Design review of a minibinder against flagellar FliJ

A phenylalanine, flanked along its helix by a histidine and an arginine, marked the binding site on FliJ, a flagellar protein from Comamonadaceae. Every structure and binding outcome described here came from computation, with nothing measured in an experiment.

Target sequence: MSRQLLKTLALAIELAERRRDAASQALGQAQQRRVAAEQQLAQLSGYAQETEQRWESQARISALPELMLHHHRFMARLDEAIAMQRRAVAEQLRREEMARQALLQAELRVATLRQAVRRKEEAMALVQTRRDQRQTDEMAAVRHALTRRQQAEEEEHGH

Starting binder, 64 residues: MISPERREELARRLVAFMERFDRQEDPYSSPENLRIFRQIGDFSNLLAAGEEVDEEAFRRLVRR

The binder's first helix ran along the target from Ser62 to Arg77, and a loop reached the target's Ala81. Its second helix met the target's Tyr47, Arg54 and Trp55 as well as His70, Phe74 and Leu78. All mutations were in the binder, and each candidate was made from the running best and compared with it.

Candidate 1. Aspartate 22 to arginine changed a first-helix residue that lay against the target's Arg77 and formed a salt bridge with it. The mutation was predicted to destabilize the complex severely, and no reliable binding mode emerged. Placing two positive charges together probably caused repulsion.

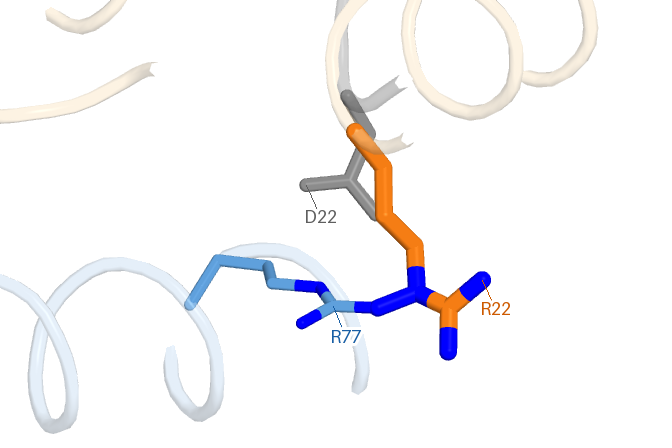
Aspartate 22 to arginine, with the old side chain in gray, the new one in orange and the target's Arg77 in blue. Here and below, any dashes link polar atoms that lie close in one sampled model; the text counts only contacts that most of the models share.

Candidate 2. Arginine 7 to tyrosine, glutamate 19 to aspartate and alanine 48 to threonine came together. Arg7 had touched the target's Leu64 and hydrogen-bonded to its Ser62, Glu19 had paired with its Arg73, and Ala48 had rested on its Trp55. A much weaker binder was expected. The new contacts were uncertain, and no single mutation could be blamed.

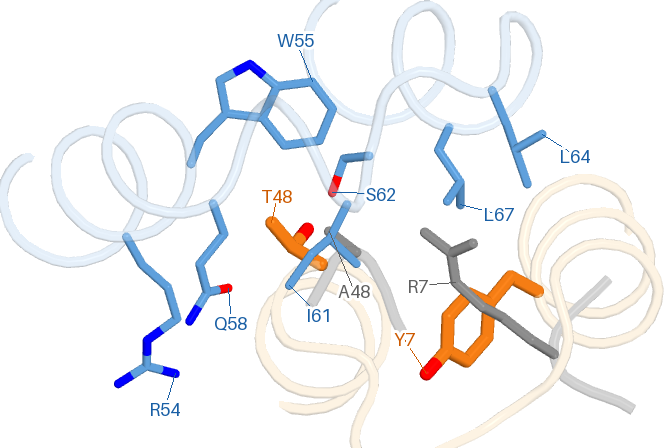
Alanine 48 to threonine and arginine 7 to tyrosine, near the target's Trp55, Ser62 and Leu64.

Candidate 3. Isoleucine 40 to arginine replaced a second-helix side chain that sat against the target's Phe74. The predicted loss was large, leaving the binder without a dependable placement. A long, charged group was probably a poor substitute for compact hydrocarbon beside that ring.

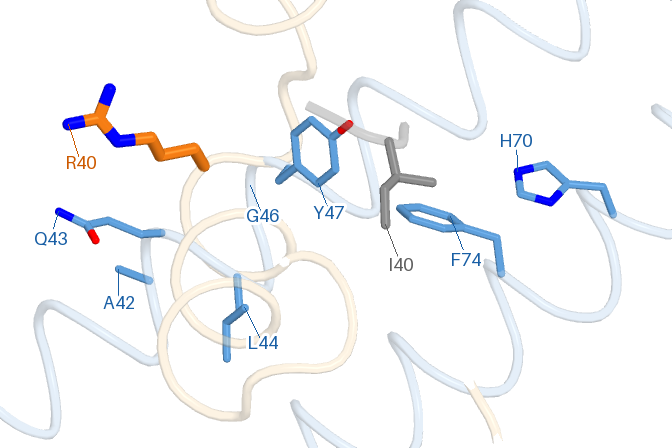
Isoleucine 40 to arginine, overlaid on the earlier design's pose, with the target's Tyr47, His70 and Phe74.

Candidate 4. Tyrosine 28 to phenylalanine removed the hydroxyl from a loop residue touching the target's Arg77 and Ala81. This was predicted to stabilize the complex, and the candidate became the running best. Phe28 kept both contacts and also reached the target's Met84, suggesting that a fully nonpolar ring suited this patch better.

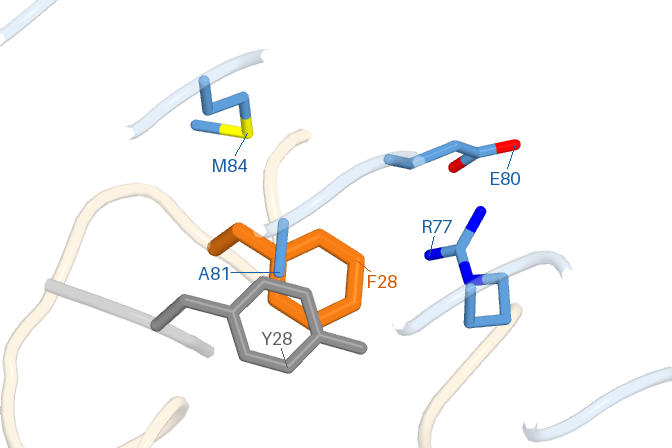
Tyrosine 28 to phenylalanine beside the target's Arg77, Glu80, Ala81 and Met84.

Candidate 5. Aspartate 22 to tyrosine put a neutral aromatic residue in place of the salt-bridge partner of the target's Arg77. The result was expected to be a far weaker binder, with no trustworthy pose. In this version of the binder, the phenol ring apparently could not make up for the charge pair.

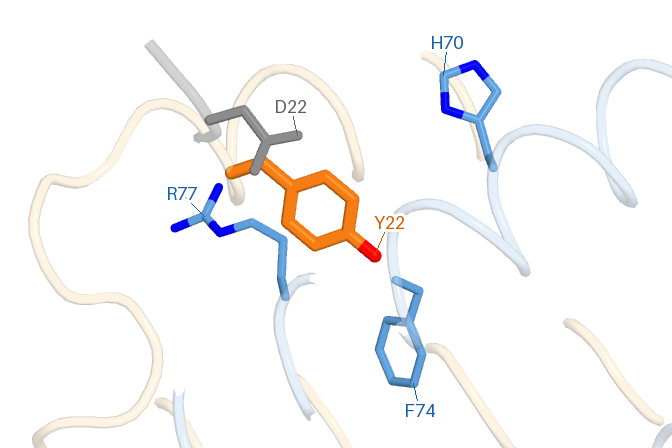
Aspartate 22 to tyrosine with the target's His70, Phe74 and Arg77.

Candidate 6. Alanine 11 to phenylalanine enlarged a first-helix residue that only grazed the target's Leu64 and Leu67. A large predicted loss followed. The geometry was unresolved, but the ring may have needed more room than the interface offered.

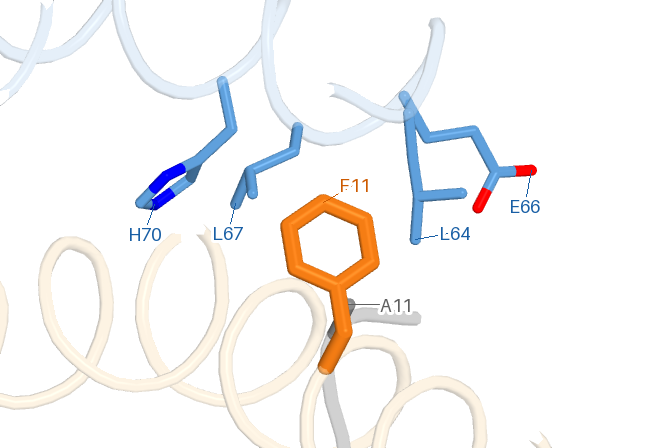
Alanine 11 to phenylalanine among the target's Leu64, Glu66, Leu67 and His70.

Candidate 7. Glutamate 19 to arginine was combined with arginine 38 to alanine and asparagine 45 to tyrosine. Glu19 had formed a salt bridge with the target's Arg73, Arg38 had made a backbone hydrogen bond to its Tyr47, and Asn45 had brushed the helix around its Arg54. The set was predicted to destabilize the complex greatly and gave no firm pose. Repulsion from the target's Arg73 was plausible, though that mutation was not isolated.

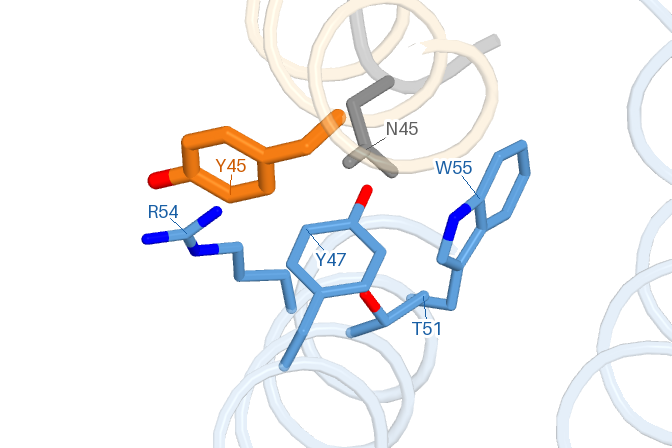
Asparagine 45 to tyrosine facing the target's Tyr47, Thr51, Arg54 and Trp55.

Candidate 8. Alanine 11 to tyrosine placed a more polar ring at the position lightly touching the target's Leu64 and Leu67. It was expected to bind much more weakly and could not be placed reliably. With both rings faring alike, bulk seemed the likely cause.

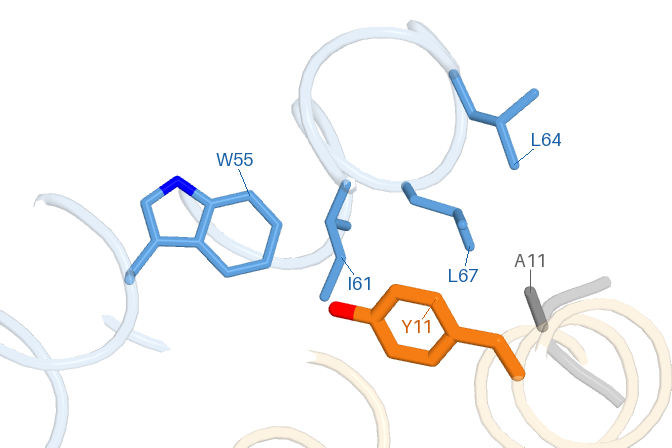
Alanine 11 to tyrosine near the target's Trp55, Ile61, Leu64 and Leu67.

Candidate 9. Methionine 18 to alanine shortened a first-helix side chain lying against the target's His70. This brought a predicted loss. Ala18 hardly reached the histidine, and the binder shifted. Its Phe28 gained contacts with the target's Gln40, Leu44 and Phe74, but its Phe37 left the target's Arg77 and Leu78, and its Arg38 lost the backbone bond to Tyr47. A lone methyl group may have offered His70 too little to hold the pose.

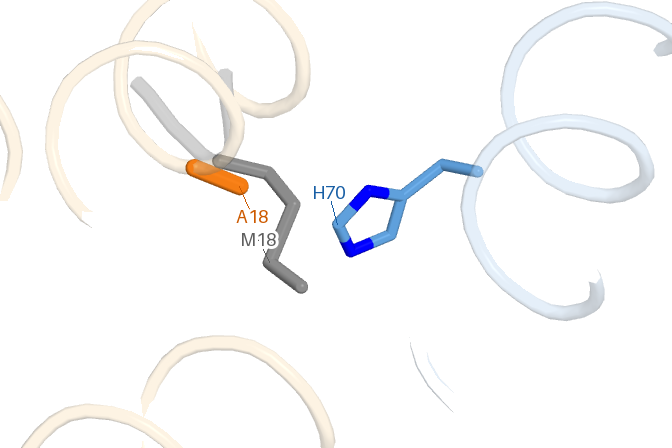
Methionine 18 to alanine at the target's His70, with the old binder overlaid on the new pose.

Candidate 10. Isoleucine 40 to asparagine exchanged the hydrocarbon touching the target's Phe74 for an amide of similar size. The complex was predicted to be far less stable, and its arrangement was unclear. Taken with the arginine variant, this pointed to a need for nonpolar contact.

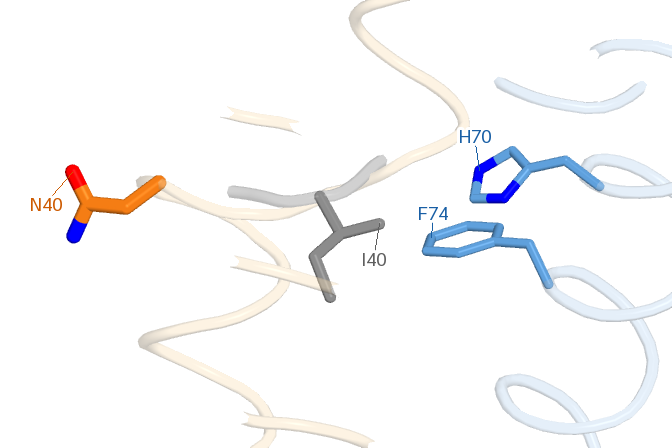
Isoleucine 40 to asparagine, overlaid on the earlier design's pose, with the target's His70 and Phe74.

Candidate 11. Phenylalanine 37 to methionine replaced a second-helix ring nestled against the target's Phe74, Arg77 and Leu78. The predicted loss was steep, with no convincing binding mode. Since methionine is also hydrophobic, the ring's flat, rigid shape probably mattered.

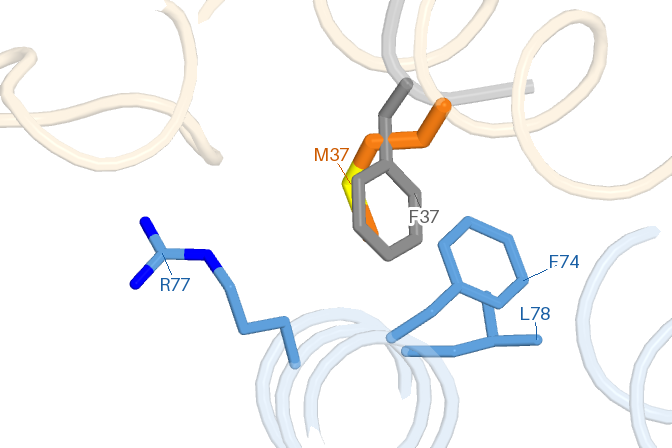
Phenylalanine 37 to methionine beside the target's Phe74, Arg77 and Leu78.

Candidate 12. Methionine 18 to serine put a small polar residue where the longer chain had touched the target's His70. Expected to be a stronger binder, it became the running best. Ser18 kept that contact and added a hydrogen bond to the histidine, which may explain why it differed from alanine. The binder's Phe28 gained the target's Leu44 and Leu78, and its Asp42 formed a salt bridge with Arg54. In exchange, the binder lost Phe37's contact with Arg77, Asp42's backbone bond to Tyr47 and Ser44's hydrogen bond to His70.

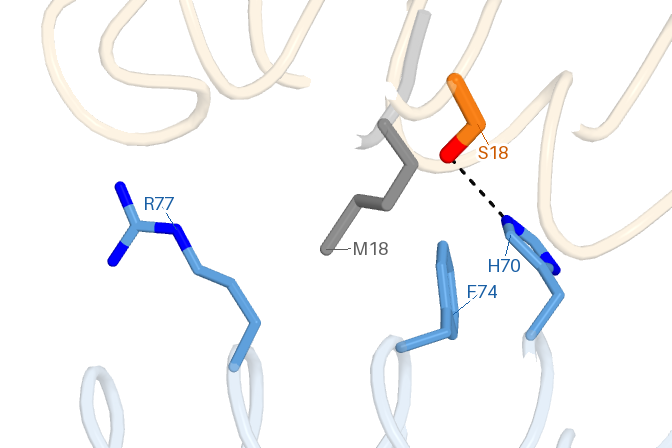
Methionine 18 to serine with the target's His70, Phe74 and Arg77.

Candidate 13. The mutations were arginine 12 to tyrosine, isoleucine 40 to tyrosine and aspartate 42 to leucine. The old residues had, respectively, skimmed the target's Glu66, pressed on its Phe74 and paired with its Arg54. Together the changes were predicted to destabilize the complex badly, and no reliable contacts could be read. Crowding at position 40 or removal of the salt bridge could have contributed.

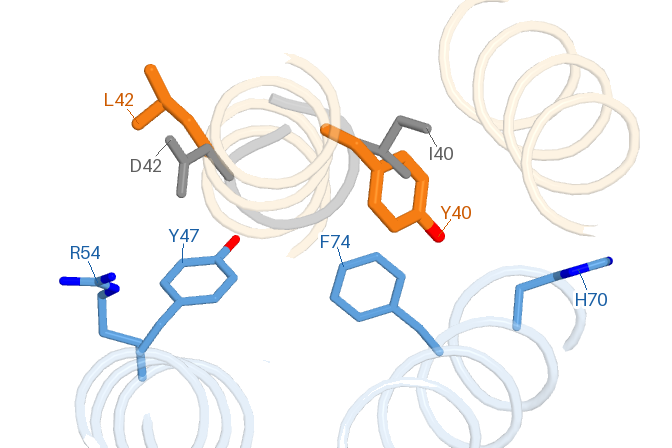
Isoleucine 40 to tyrosine and aspartate 42 to leucine, with the target's Tyr47, Arg54, His70 and Phe74.

Candidate 14. Glutamate 8 to arginine accompanied valine 15 to isoleucine and arginine 38 to phenylalanine. Glu8 had touched the target's Leu64, Val15 its Leu67 and His70, and Arg38 its Tyr47, including through a backbone hydrogen bond. The outcome was a predicted gain, and all three were carried forward. Those contacts persisted, while Ile15 added the target's Glu66 and Phe38 its Gln43. The binder's Asp42 recovered its backbone bond to Tyr47, and its Asn45 lost contact with Arg54. Fuller packing or a more suitable charge near Glu66 may have helped, but the contributions could not be separated.

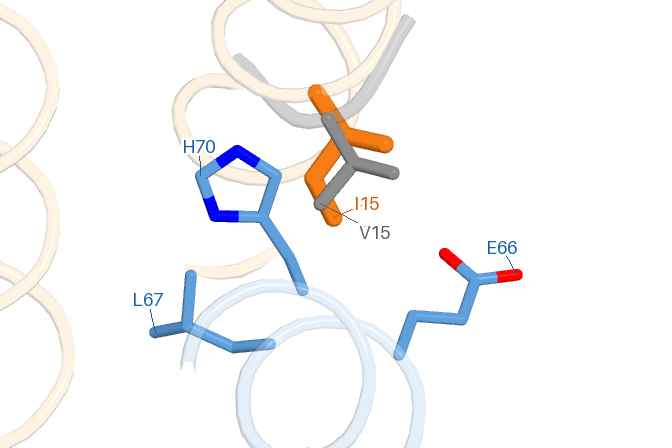
Valine 15 to isoleucine against the target's Glu66, Leu67 and His70.

Candidate 15. Phenylalanine 37 to leucine, serine 44 to tyrosine and alanine 48 to serine all altered the second helix. Phe37 had contacted the target's Phe74 and Leu78, Ser44 had lain just within reach of its Trp55, Leu67 and His70, and Ala48 had met its Trp55. Far weaker binding was expected, with the pose left in doubt. Losing the Phe37 ring was a reasonable suspect given candidate 11, although the other mutations were not excluded.

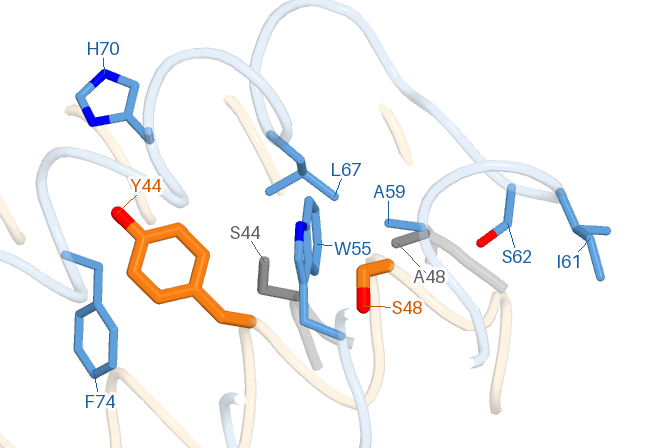
Alanine 48 to serine and serine 44 to tyrosine, near the target's Trp55, Leu67 and His70.

Candidate 16. Arginine 7 to valine shortened a first-helix residue resting on Leu64 in the target's loop. Predicted stability was essentially unchanged, so the running best stood. Val7 made only faint contact with the leucine, perhaps offset as the binder's Arg12 paired with the target's Glu66 and its Ala48 reached Ala59.

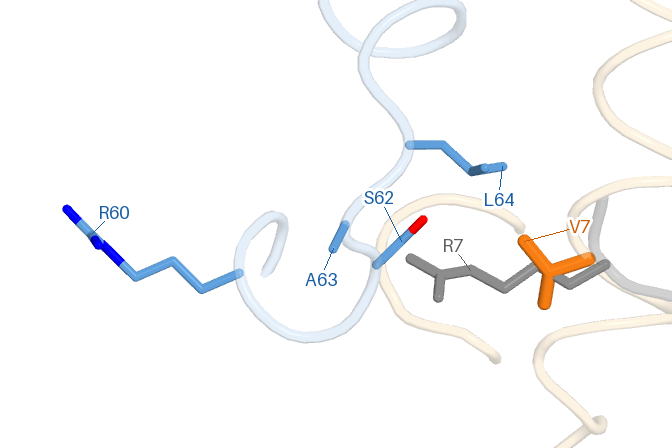
Arginine 7 to valine beside the target's Arg60, Ser62, Ala63 and Leu64.

Candidate 17. Alanine 48 to glutamine lengthened the side chain touching the target's Trp55. Neither a clear gain nor a loss was predicted, and alanine was retained. Gln48 touched the target's Trp55 and Arg60, and the binder's Asn45 regained Arg54. The contacts did not explain why no benefit followed.

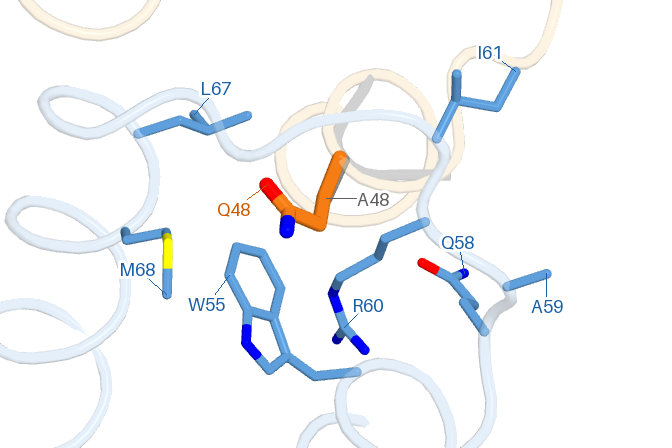
Alanine 48 to glutamine with the target's Trp55, Arg60 and neighboring residues.

Candidate 18. Aspartate 22 to phenylalanine removed the acid paired with the target's Arg77. The candidate was expected to bind about as well as the running best and was not kept. Phe22 lay against the arginine without a salt bridge, while the binder's Asn45 lost its packing on the target's Trp55 and its bond to the Thr51 backbone. Ring packing may have replaced charge attraction. The contrast with tyrosine could reflect the missing hydroxyl or the mutations adopted in between.

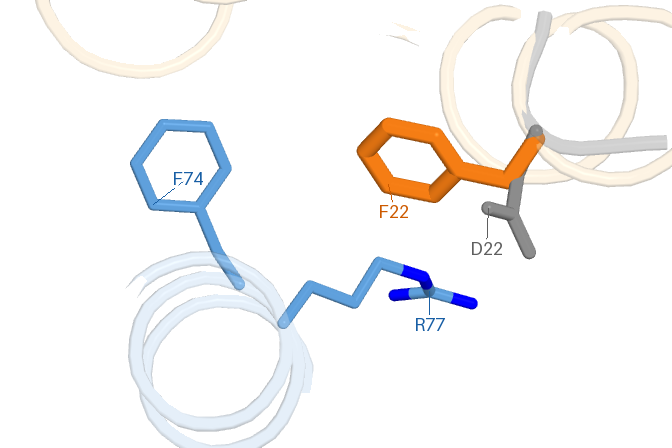
Aspartate 22 to phenylalanine near the target's Phe74 and Arg77.

Candidate 19. Arginine 8 to valine removed a positive charge from a residue touching the target's Leu64. Predicted binding stayed about level, and the running best remained. Val8 preserved the contact, and the binder's Asn45 picked up the target's Arg54. A positive charge at position 8 therefore seemed dispensable.

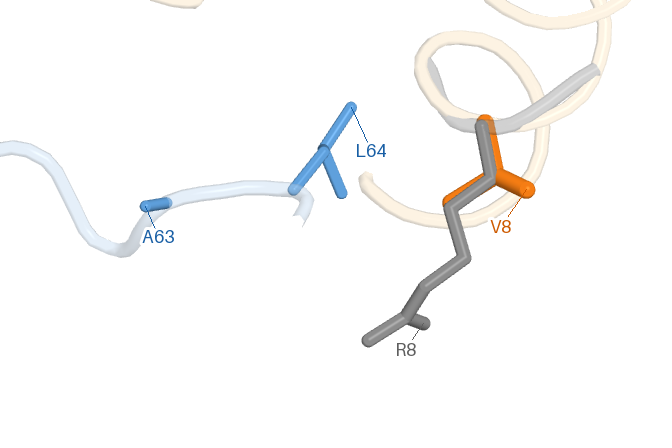
Arginine 8 to valine next to the target's Ala63 and Leu64.

Candidate 14 was the best overall and was expected to be a far stronger binder than the start. It carried glutamate 8 to arginine, valine 15 to isoleucine, methionine 18 to serine, tyrosine 28 to phenylalanine and arginine 38 to phenylalanine, and its interface was predicted with confidence.

Final sequence: MISPERRRELARRLIAFSERFDRQEDPFSSPENLRIFFQIGDFSNLLAAGEEVDEEAFRRLVRR

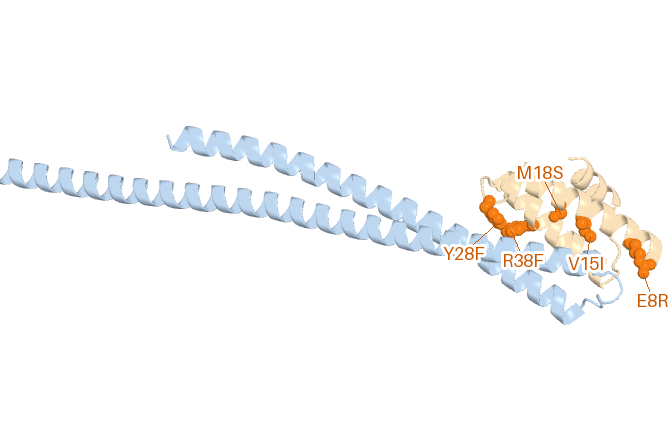
The whole final complex, with the target in pale blue, the binder in pale orange and side chains that differ from the start as orange spheres.

The predictions favored a nonpolar center around the target's Phe74. That meant phenylalanine at binder position 37, isoleucine at 40, and phenylalanine at 28 to cover the target's Leu44, Leu78 and Ala81. Beside this center they favored a small hydrogen-bonding residue at 18, facing the target's His70. The best design also set Ile15 against the target's Leu67, Phe38 against its Tyr47 and Asp42 against its Tyr47 and Arg54, although none of those positions was varied alone. Aspartate at 22 suited the target's Arg77, with phenylalanine a comparable option in the final background.

The predictions argued against aromatic bulk at binder position 11, polar or charged residues at 40, methionine at 37 and alanine at 18. Arginine and tyrosine at 22 were also disfavored in the backgrounds tested. Glu19 changed only within losing combinations, so its role stayed open. There was more freedom near the target's loop, where valine at binder position 7 or 8, or glutamine at 48, left predicted binding about the same.